User: The target is a GP-PDE domain-containing protein from the Terrabacteria group: MPQVIGHRGAAGTHPENTMVSFRRAFELGVDGIEFDVHRTADGHLVVIHDPAVDRTTDGSGLVMAMTLEQIRALDAGSWKDPRFAGERVPTLQELVRATPPGVRLYLELKAGSVHYPGIEQELVDLLKAEGVLDRTQVSSFDHRALVKLKEICPELPLGMLTSSNLVDPVGMAKAIGCEAIHPAWPWVTPEYVEAAHAAGLKVNCWTVNDPLAIALMQNAGVDGIMTDYPERLRNG

The starting design is a 76-residue minibinder: MTKRQKNSIEIFRKVLERVEEDFTPENVALLRVTVVNFSYLFGVDPADKGFYNLDDKEFVKTAKEYFEEVAKEEGV

Backbone model:
């Protein structure tokens, strides 16, 4: 049975990338949580998917152009449902400290140092300081950031995110030094998984919400499923 | 048949039933991925079964025929 990974927590029912969403995922007994990281203007790592706050808060503007204080003033819950009014954009530190010891951290670094100078080192330093390096896997669509992370911290487990139907996903992942490939689920076949496994790579696919798509990916032999609806894998 | 092959037949049947009940681009897209997964488990290139350049209606028709063929051959 593949690992159940709560995508932005339990984003199907709760506001994505908020503490209430992550707590719901913990209640559902996920094996891990997946979440997204950006950096504020004053250097704080925060948990939010979009580079702008507009879609998931009551504010507007780029995360990189706002201070943590400005980010913390925003309501990150009401966009999903009024009952979540008052939810905030979490800091990475806050989330890490609230995550139970048995739950893995699947952290997506949204962009590397071209956009956030020095972020790879800052991320590694935070994960070490919080003592969670060995239970964290860092993934990114910015594969150059993954190369930098591998140079900085060779022991940090990495996942290669891709939405493309790549000609050689195994070769690319191995060239970076990733332990896993994180493909968009429509490109995943049993042969894809077999090739990854033969090369010692895990396959964690995203974002798998339809119960029949979940069954299809389970049957393909993936190692993990990132889903907005963790309850659909726990009840059977 | 292997366990994965048996599971893939059951998944394919359920996806076809879903598409029959609710013909939408989203459900046909699920069927397209299902057929590719299924075909690899049986050692078949989907193109050899006629799945190349089909619109949604043509795809569903061809998928039903393919499923029925395999189900008959495997005795399910």
């Amino acid at each position: 049975m593949p690992q159940v990974i709560g995508h932005r927590g339990a984003a199907g029912t709760h506001p994505e990338n908020t503490m209430v969403s992550f707590r719901r995922a913990f209640e559902l007994g996920v094996d891990g949580i997946e979440f997204d990281v950006h950096r504020t203007a004053d250097g704080h790592l925060v948990v939010i998917h979009d580079p702008a706050v507009d879609r998931t808060t009551d504010g507007s503007g780029l995360v990189m152009a706002m201070t943590l204080e400005q980010i913390r003033a925003l309501d990150a819950g009401s966009w999903k449902d009024p009952r979540f009014a008052g939810e905030r954009v979490p800091t990475l530190q806050e989330l890490v400290r609230a995550t139970p010891p048995g739950v893995r951290l699947y952290l997506e670094l949204k962009a590397g140092s071209v956009h956030y100078p020095g972020i790879e080192q800052e991320l590694v330093d935070l994960l070490k300081a919080e003592g969670v390096l060995d239970r964290t896997q860092v993934s990114s669509f910015d594969h150059r950031a993954l190369v930098k992370l591998k140079e900085i911290c060779p022991e940090l487990p990495l996942g290669m995110l891709t939405s493309s139907n790549l000609v050689d996903p195994v070769g690319m992942a191995k060239a970076i030094g990733c332990e896993a490939i994180h493909p968009a689920w429509p490109w995943v076949t049993p042969e894809y998984v077999e090739a990854a496994h033969a090369a010692g790579l895990k396959v964690n696919c995203w974002t798998v919400n339809d119960p029949l798509a979940i069954a299809l990916m389970q049957n393909a032999g993936v190692d993990g499923i990132m889903t907005d609806y963790p309850e659909r894998l726990r009840n059977g | 048949m292997t366990k994965r092959q048996k599971n893939s037949i059951e998944i394919f049947r359920k996806v076809l039933e879903r598409v029959e009940e609710d013909f939408t681009p989203e459900n046909v897209a699920l069927l397209r991925v299902t057929v590719v997964n299924f075909s690899y488990l049986f050692g078949v290139d989907p193109a050899d079964k006629g799945f190349y350049n089909l619109d949604d209606k043509e795809f569903v028709k061809t998928a039903k025929e393919y499923f029925e063929e395999v189900a008959k051959e495997e005795g399910v």

Where do they meet?

Expert: Binder helices 1 and 2 cover a mostly helical site, with hydrophobic Trp185, Pro190, Leu212 and Leu216 alongside polar Glu194, Asp210 and Asn219. Here, residues numbered above 76 are the target's and the rest are the binder's. All structures and binding effects are computed, not measured.

User: The first trial puts histidine in place of Asn7, lysine in place of Arg18 and tryptophan in place of Tyr40. Asn7 hydrogen-bonds to Asn219, Arg18 forms a salt bridge with Asp210, and Tyr40 rests on Thr189. Does binding improve?

Expert: No, a large regression is predicted. Lys18 keeps the salt bridge, but His7 loses the hydrogen bond, Trp40 only grazes Glu191, and Leu30 slips off Leu212. No single replacement can be blamed.

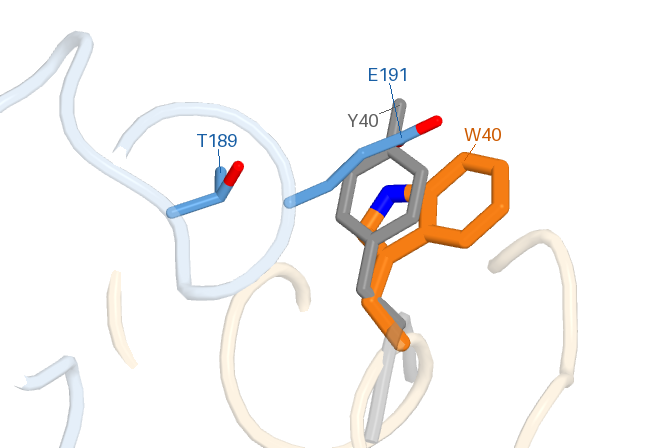
Tryptophan (orange) in place of Tyr40 (gray), with target Thr189 and Glu191 (blue). These views use one predicted model apiece and draw its polar contacts as dashes; a bond that most other predictions lack is treated as absent in the text.

User: Leu30, on helix 2, lies against Trp185, Leu212 and Ala213. Would you expect glutamine in its place to destabilise the complex?

Expert: Yes, severe destabilisation is expected. Gln30 hydrogen-bonds to Asp210 but gives up that packing, and Val33 loses Leu216. A polar bond seems poor compensation for uncovering a hydrophobic patch.

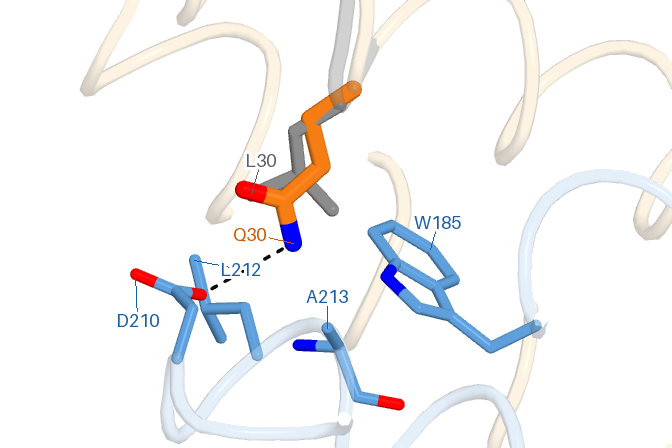
Glutamine in place of Leu30, with target Trp185, Asp210, Leu212 and Ala213.

User: On helix 1, Ile11 sits against Ala215, Leu216 and Asn219, while Arg18 pairs with Asp210. What is your verdict on methionine in place of Ile11 and aspartate in place of Arg18: help, hindrance or neither?

Expert: A major predicted hindrance. No reliable bound arrangement emerges, so the new contacts are unknown. Aspartate could repel Asp210, though methionine may also contribute.

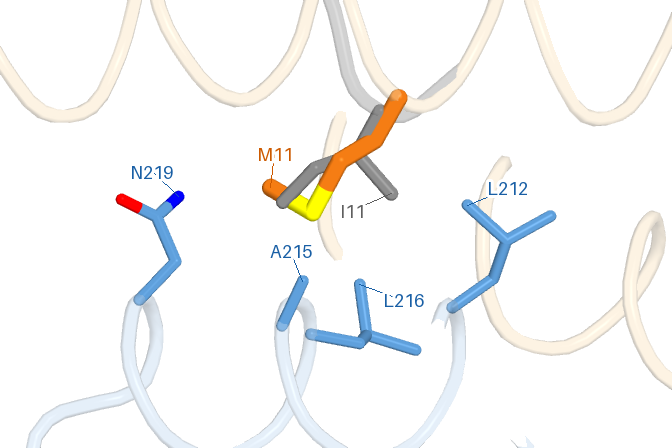
Methionine in place of Ile11, with target Ala215, Leu216 and Asn219.

User: Take alanine in place of Ile11, phenylalanine in place of Leu30 and arginine in place of Tyr40, where the old contacts include Leu216, Trp185 and Thr189 respectively. Does that cost any binding?

Expert: Yes, much of the predicted binding is lost, and the binder's placement becomes uncertain. Alanine might leave a cavity and phenylalanine might crowd its neighbours, but the effects cannot be separated.

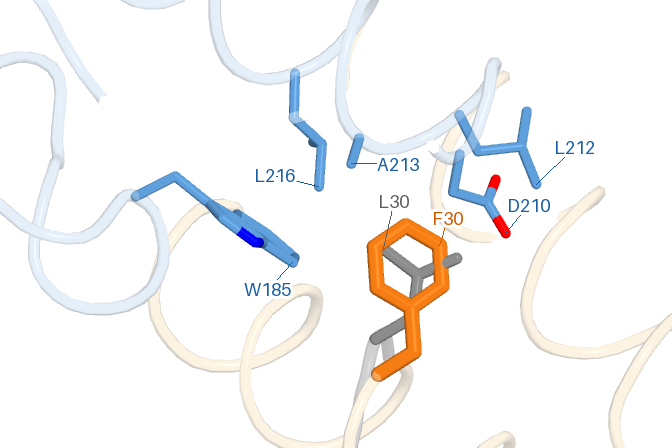
Phenylalanine in place of Leu30, with target Trp185, Leu212 and Ala213.

User: Is leucine in place of Ile11, against Ala215, Leu216 and Asn219, likely to hurt the interaction?

Expert: Yes, it is predicted to hurt. Leucine touches the same residues, so the contacts do not explain the loss. Isoleucine's branching close to the backbone may simply fit better.

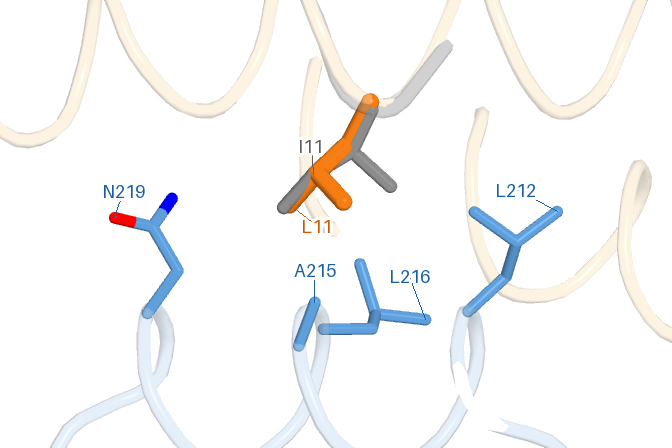
Leucine in place of Ile11, with target Ala215, Leu216 and Asn219.

User: Arg4 forms a salt bridge with Glu194 and hydrogen-bonds to the backbone of Asn219 and Ala220. Val33 touches Trp185, Pro186 and Leu216, and loop residue Tyr52 has no lasting target contact. Is glutamine in place of Arg4, proline in place of Val33 and serine in place of Tyr52 an improvement?

Expert: Yes, a predicted improvement, and this becomes the parent sequence, the best so far and the basis for comparison. Gln4 keeps Asn219 but loses Glu194 and Ala220, Pro33 touches only Trp185, and Ser52 stays off the target. These sparser contacts leave the gain unexplained.

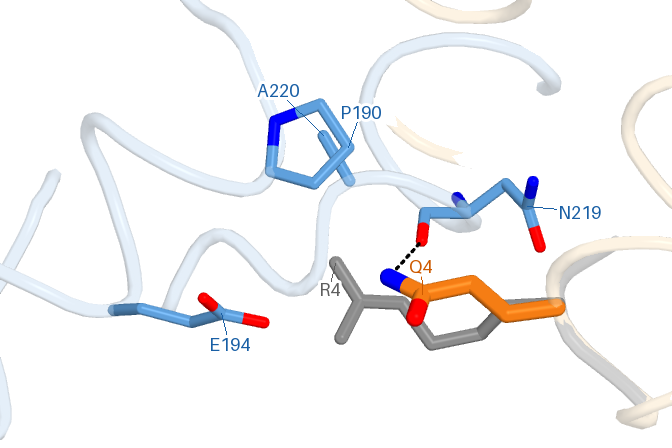
Glutamine in place of Arg4, with target Glu194, Asn219 and Ala220.

User: Would you expect valine back in place of Pro33, which leans on Trp185, to destabilise the complex?

Expert: No, computed stability stays about the same, and the parent sequence keeps proline. Valine regains Pro186 and Leu216 without benefit, which suggests proline alone does not account for the preceding gain.

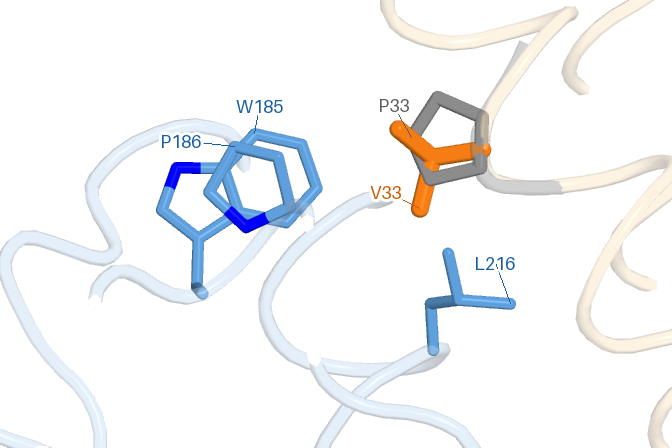
Valine in place of Pro33, with target Trp185, Pro186 and Leu216.

User: Gln4 bonds to Asn219. Asn37, on helix 2, hydrogen-bonds to the Val188 backbone and touches Pro190 and Leu216, while loop residue Phe51 makes no persistent contact. Your verdict on arginine in place of Gln4, histidine in place of Asn37 and tyrosine in place of Phe51?

Expert: Neither help nor hindrance in the prediction, so none is kept. Arg4 recovers Glu194 and Ala220, His37 adds Thr189 to asparagine's contacts, and Tyr51 stays off the target. Pro33 also reaches Leu216 and Tyr40 meets Thr189, so extra contacts need not mean a better design.

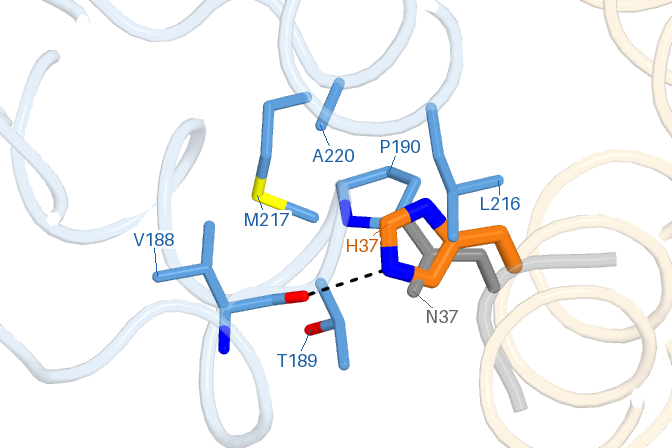
Histidine in place of Asn37, with target Val188, Thr189, Pro190 and Leu216.

User: Gln4 holds Asn219, and Thr34 just brushes Leu216. Does glutamate in place of Gln4, with phenylalanine in place of Thr34, cost us anything?

Expert: Yes, predicted binding falls sharply. Phe34 covers Leu212 and Leu216, but Leu30 loses Leu212 and Ala213. Glu4 drops the bond to Asn219's backbone, and Asn7 no longer packs there. The ring may displace Leu30, or the acid may sit poorly near Glu194.

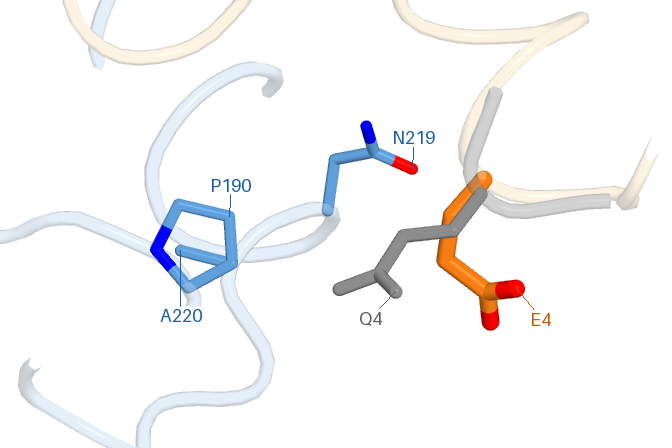
Glutamate in place of Gln4, with target Pro190, Asn219 and Ala220.

User: Ile11 lies over Leu216, and Lys14 and Val15 both touch Leu212. Is phenylalanine in place of both Ile11 and Lys14, with isoleucine in place of Val15, likely to hurt?

Expert: Yes, it is expected to hurt badly, leaving no dependable model of the complex. The added bulk may keep helix 1 from lying close to the target.

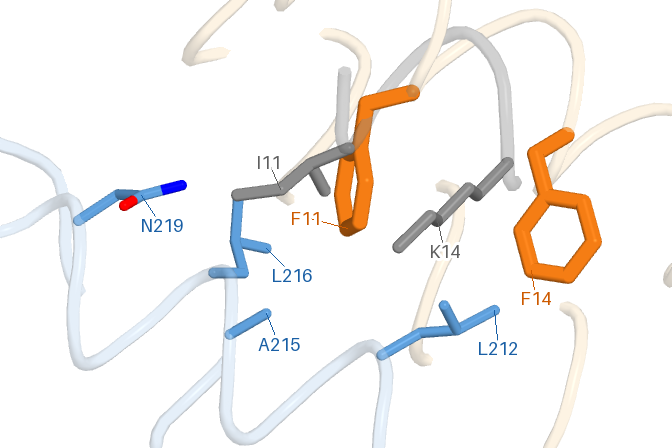
Phenylalanines in place of Ile11 and Lys14, with target Leu212, Ala215, Leu216 and Asn219.

User: Arg18 contacts Asp210 and Leu212, and Thr34 grazes Leu216. Does tyrosine in place of Arg18, with glutamate in place of Thr34, improve binding?

Expert: No, the prediction is a steep regression, with no clear docking position. Tyrosine cannot form the salt bridge and glutamate brings charge beside a leucine, so either could be responsible.

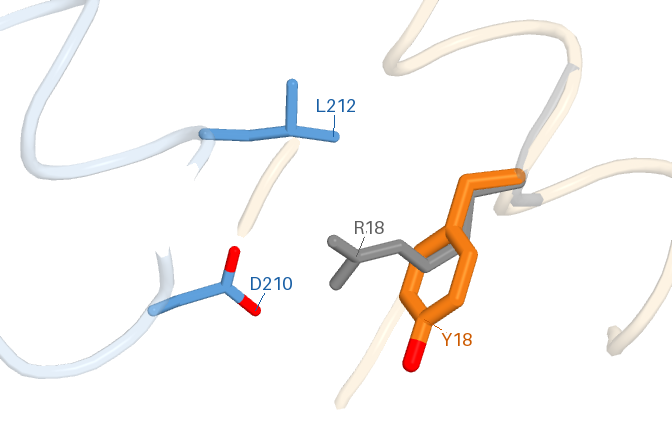
Tyrosine in place of Arg18, overlaid on the parent's pose, with target Asp210 and Leu212.

User: Lys14 rests on Leu212 and Pro33 on Trp185. Would valine in place of Lys14 and glutamate in place of Pro33 destabilise the complex?

Expert: Yes, the modelled complex is greatly destabilised and its geometry unreliable. Valine may lack the reach of lysine's carbon chain, and glutamate may be ill suited to the nonpolar surface around Trp185.

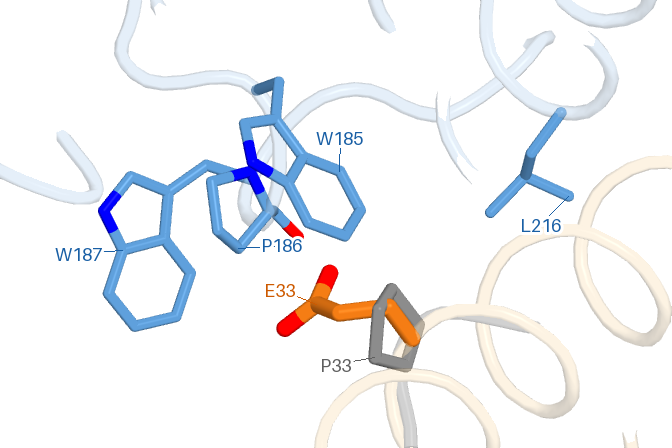
Glutamate in place of Pro33, overlaid on the parent's pose, with target Trp185, Pro186 and Leu216.

User: What is your verdict on histidine in place of Asn37 alone, where asparagine meets Val188, Pro190 and Leu216?

Expert: A predicted help, and it joins the parent sequence. His37 keeps the Val188 backbone bond and the packing, and adds Thr189. Its ring probably covers more of this target loop while still offering a hydrogen bond. In the earlier combination, Arg4 or Tyr51 may offset that benefit.

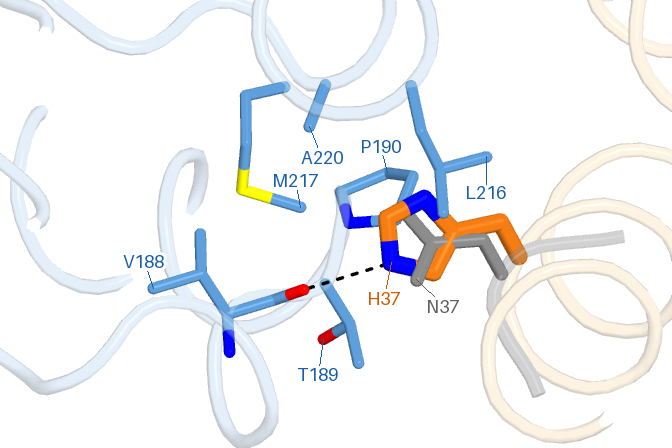
Histidine in place of Asn37, with target Val188, Thr189, Pro190 and Leu216.

User: Asn7 bonds to Asn219, Arg18 spans Asp210 and Leu212, and Leu41 touches Pro190. Is there a cost to leucine in place of Asn7, lysine in place of Arg18 and phenylalanine in place of Leu41?

Expert: Yes, computed binding weakens. Leu7 touches Asn219 without a hydrogen bond, and Lys18 keeps the salt bridge but leaves Leu212. Those losses may outweigh new packing on Asn219 by Phe41 and Gln4.

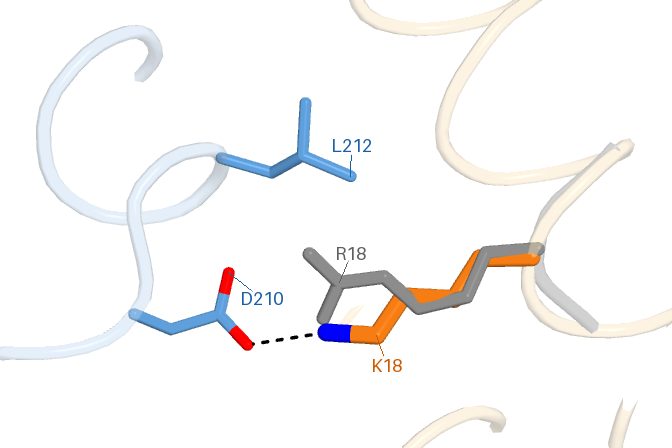
Lysine in place of Arg18, with target Asp210 and Leu212.

User: Is valine in place of Arg18, the partner of Asp210 and Leu212, likely to hurt by itself?

Expert: Yes, the predicted harm is large, and the binder cannot be placed with confidence. Valine is short and uncharged, which points to the missing salt bridge.

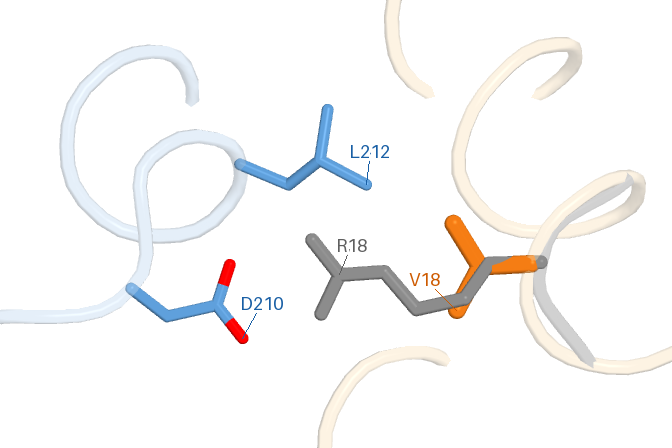
Valine in place of Arg18, overlaid on the parent's pose, with target Asp210 and Leu212.

User: Ser8, on helix 1, scarcely reaches Asn219, and Tyr66, on helix 3, has no regular target contact. Is methionine in place of Ser8, with leucine in place of Tyr66, an improvement?

Expert: Yes, predicted binding improves, and both enter the parent sequence. Met8 reaches Leu216, while Leu66 remains outside the interface. Added hydrophobic packing is a plausible cause, though neither replacement is tested alone.

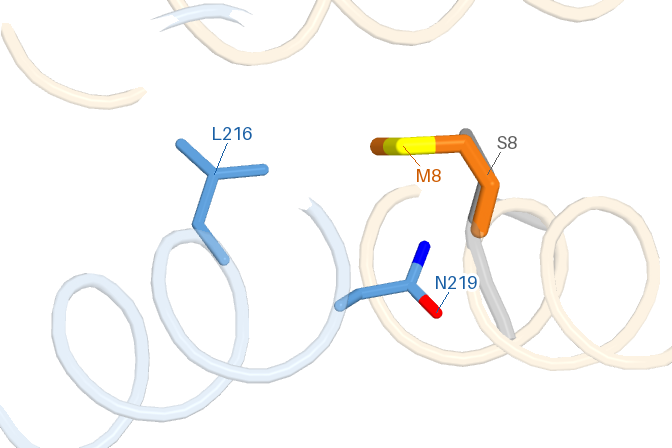
Methionine in place of Ser8, with target Leu216 and Asn219.

User: Arg18 still meets Asp210 and Leu212. Would you expect phenylalanine in its place to destabilise the complex?

Expert: Yes, strong destabilisation is predicted, without a trustworthy bound structure. A ring might cover Leu212 but cannot pair with Asp210, so bulk seems no substitute for charge.

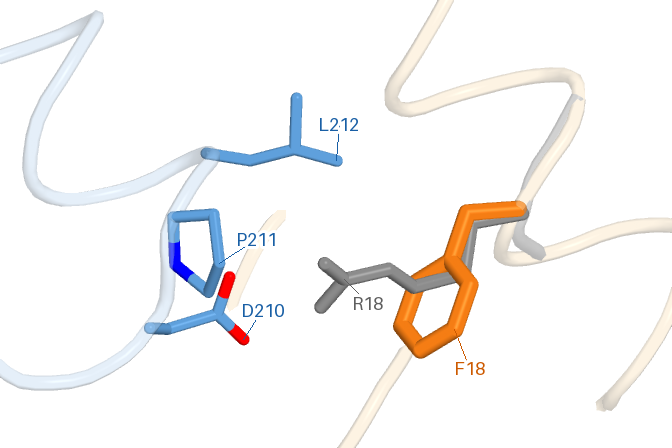
Phenylalanine in place of Arg18, overlaid on the parent's pose, with target Asp210, Pro211 and Leu212.

User: Gln4 bonds to Asn219, His37 bonds to Val188 and covers Thr189, and Phe51 is off the interface. Your verdict on arginine in place of Gln4, glutamine in place of His37 and leucine in place of Phe51?

Expert: A predicted hindrance. Arg4 adds a bond to Ala220 but no salt bridge, and Leu51 makes no lasting contact. Gln37 abandons Val188 and Thr189, hydrogen-bonding instead to Asn219 and the Leu216 backbone. Releasing the target loop may be the cost, though that is not isolated.

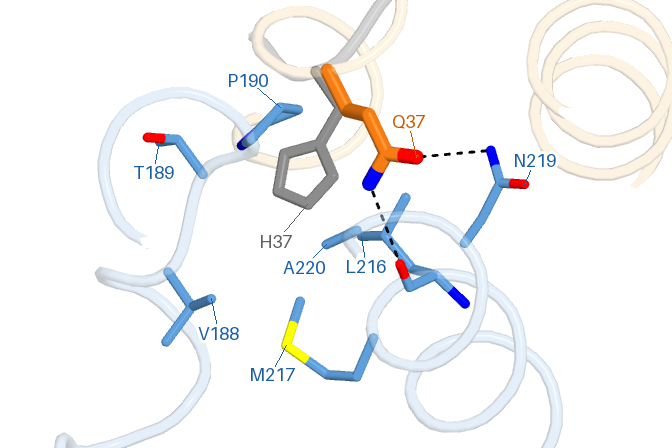
Glutamine in place of His37, with target Val188, Thr189, Leu216 and Asn219.

User: Which design is best overall?

Expert: The one carrying Gln4, Met8, Pro33, His37, Ser52 and Leu66: MTKQQKNMIEIFRKVLERVEEDFTPENVALLRPTVVHFSYLFGVDPADKGFSNLDDKEFVKTAKELFEEVAKEEGV

It is predicted to bind far better than the starting design, with a confidently modelled interface.

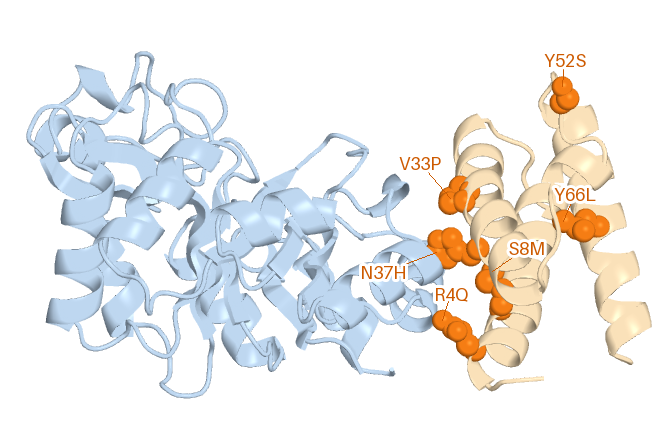
The final complex, target pale blue and binder pale orange, with side chains that differ from the start as orange spheres.

User: What does this target want from a binder?

Expert: The predictions favor closely fitted nonpolar side chains over the target's hydrophobic patch. Ile11, preferred even to leucine, lies on Leu216, probably helped by Met8. Lys14 and Val15 cover Leu212, Leu30 spans Trp185, Leu212 and Ala213, and position 33 accepts proline or valine.

Around that patch they favor polar anchors: Arg18 for Asp210, His37 for the Val188 backbone, and Gln4 and Asn7 for Asn219. Tyr40 and Leu41 cover Pro190 in the final model, with Tyr40 hydrogen-bonding to Glu194, though neither is varied alone. A salt bridge to Glu194 appears dispensable.

They most clearly disfavor removing the positive charge at 18 or putting polar glutamine at 30. Combined replacements also caution, less directly, against aromatic bulk at 11, 14 and 34, acids at 4, 33 and 34, and giving up the hydrogen bonds of Asn7 and His37.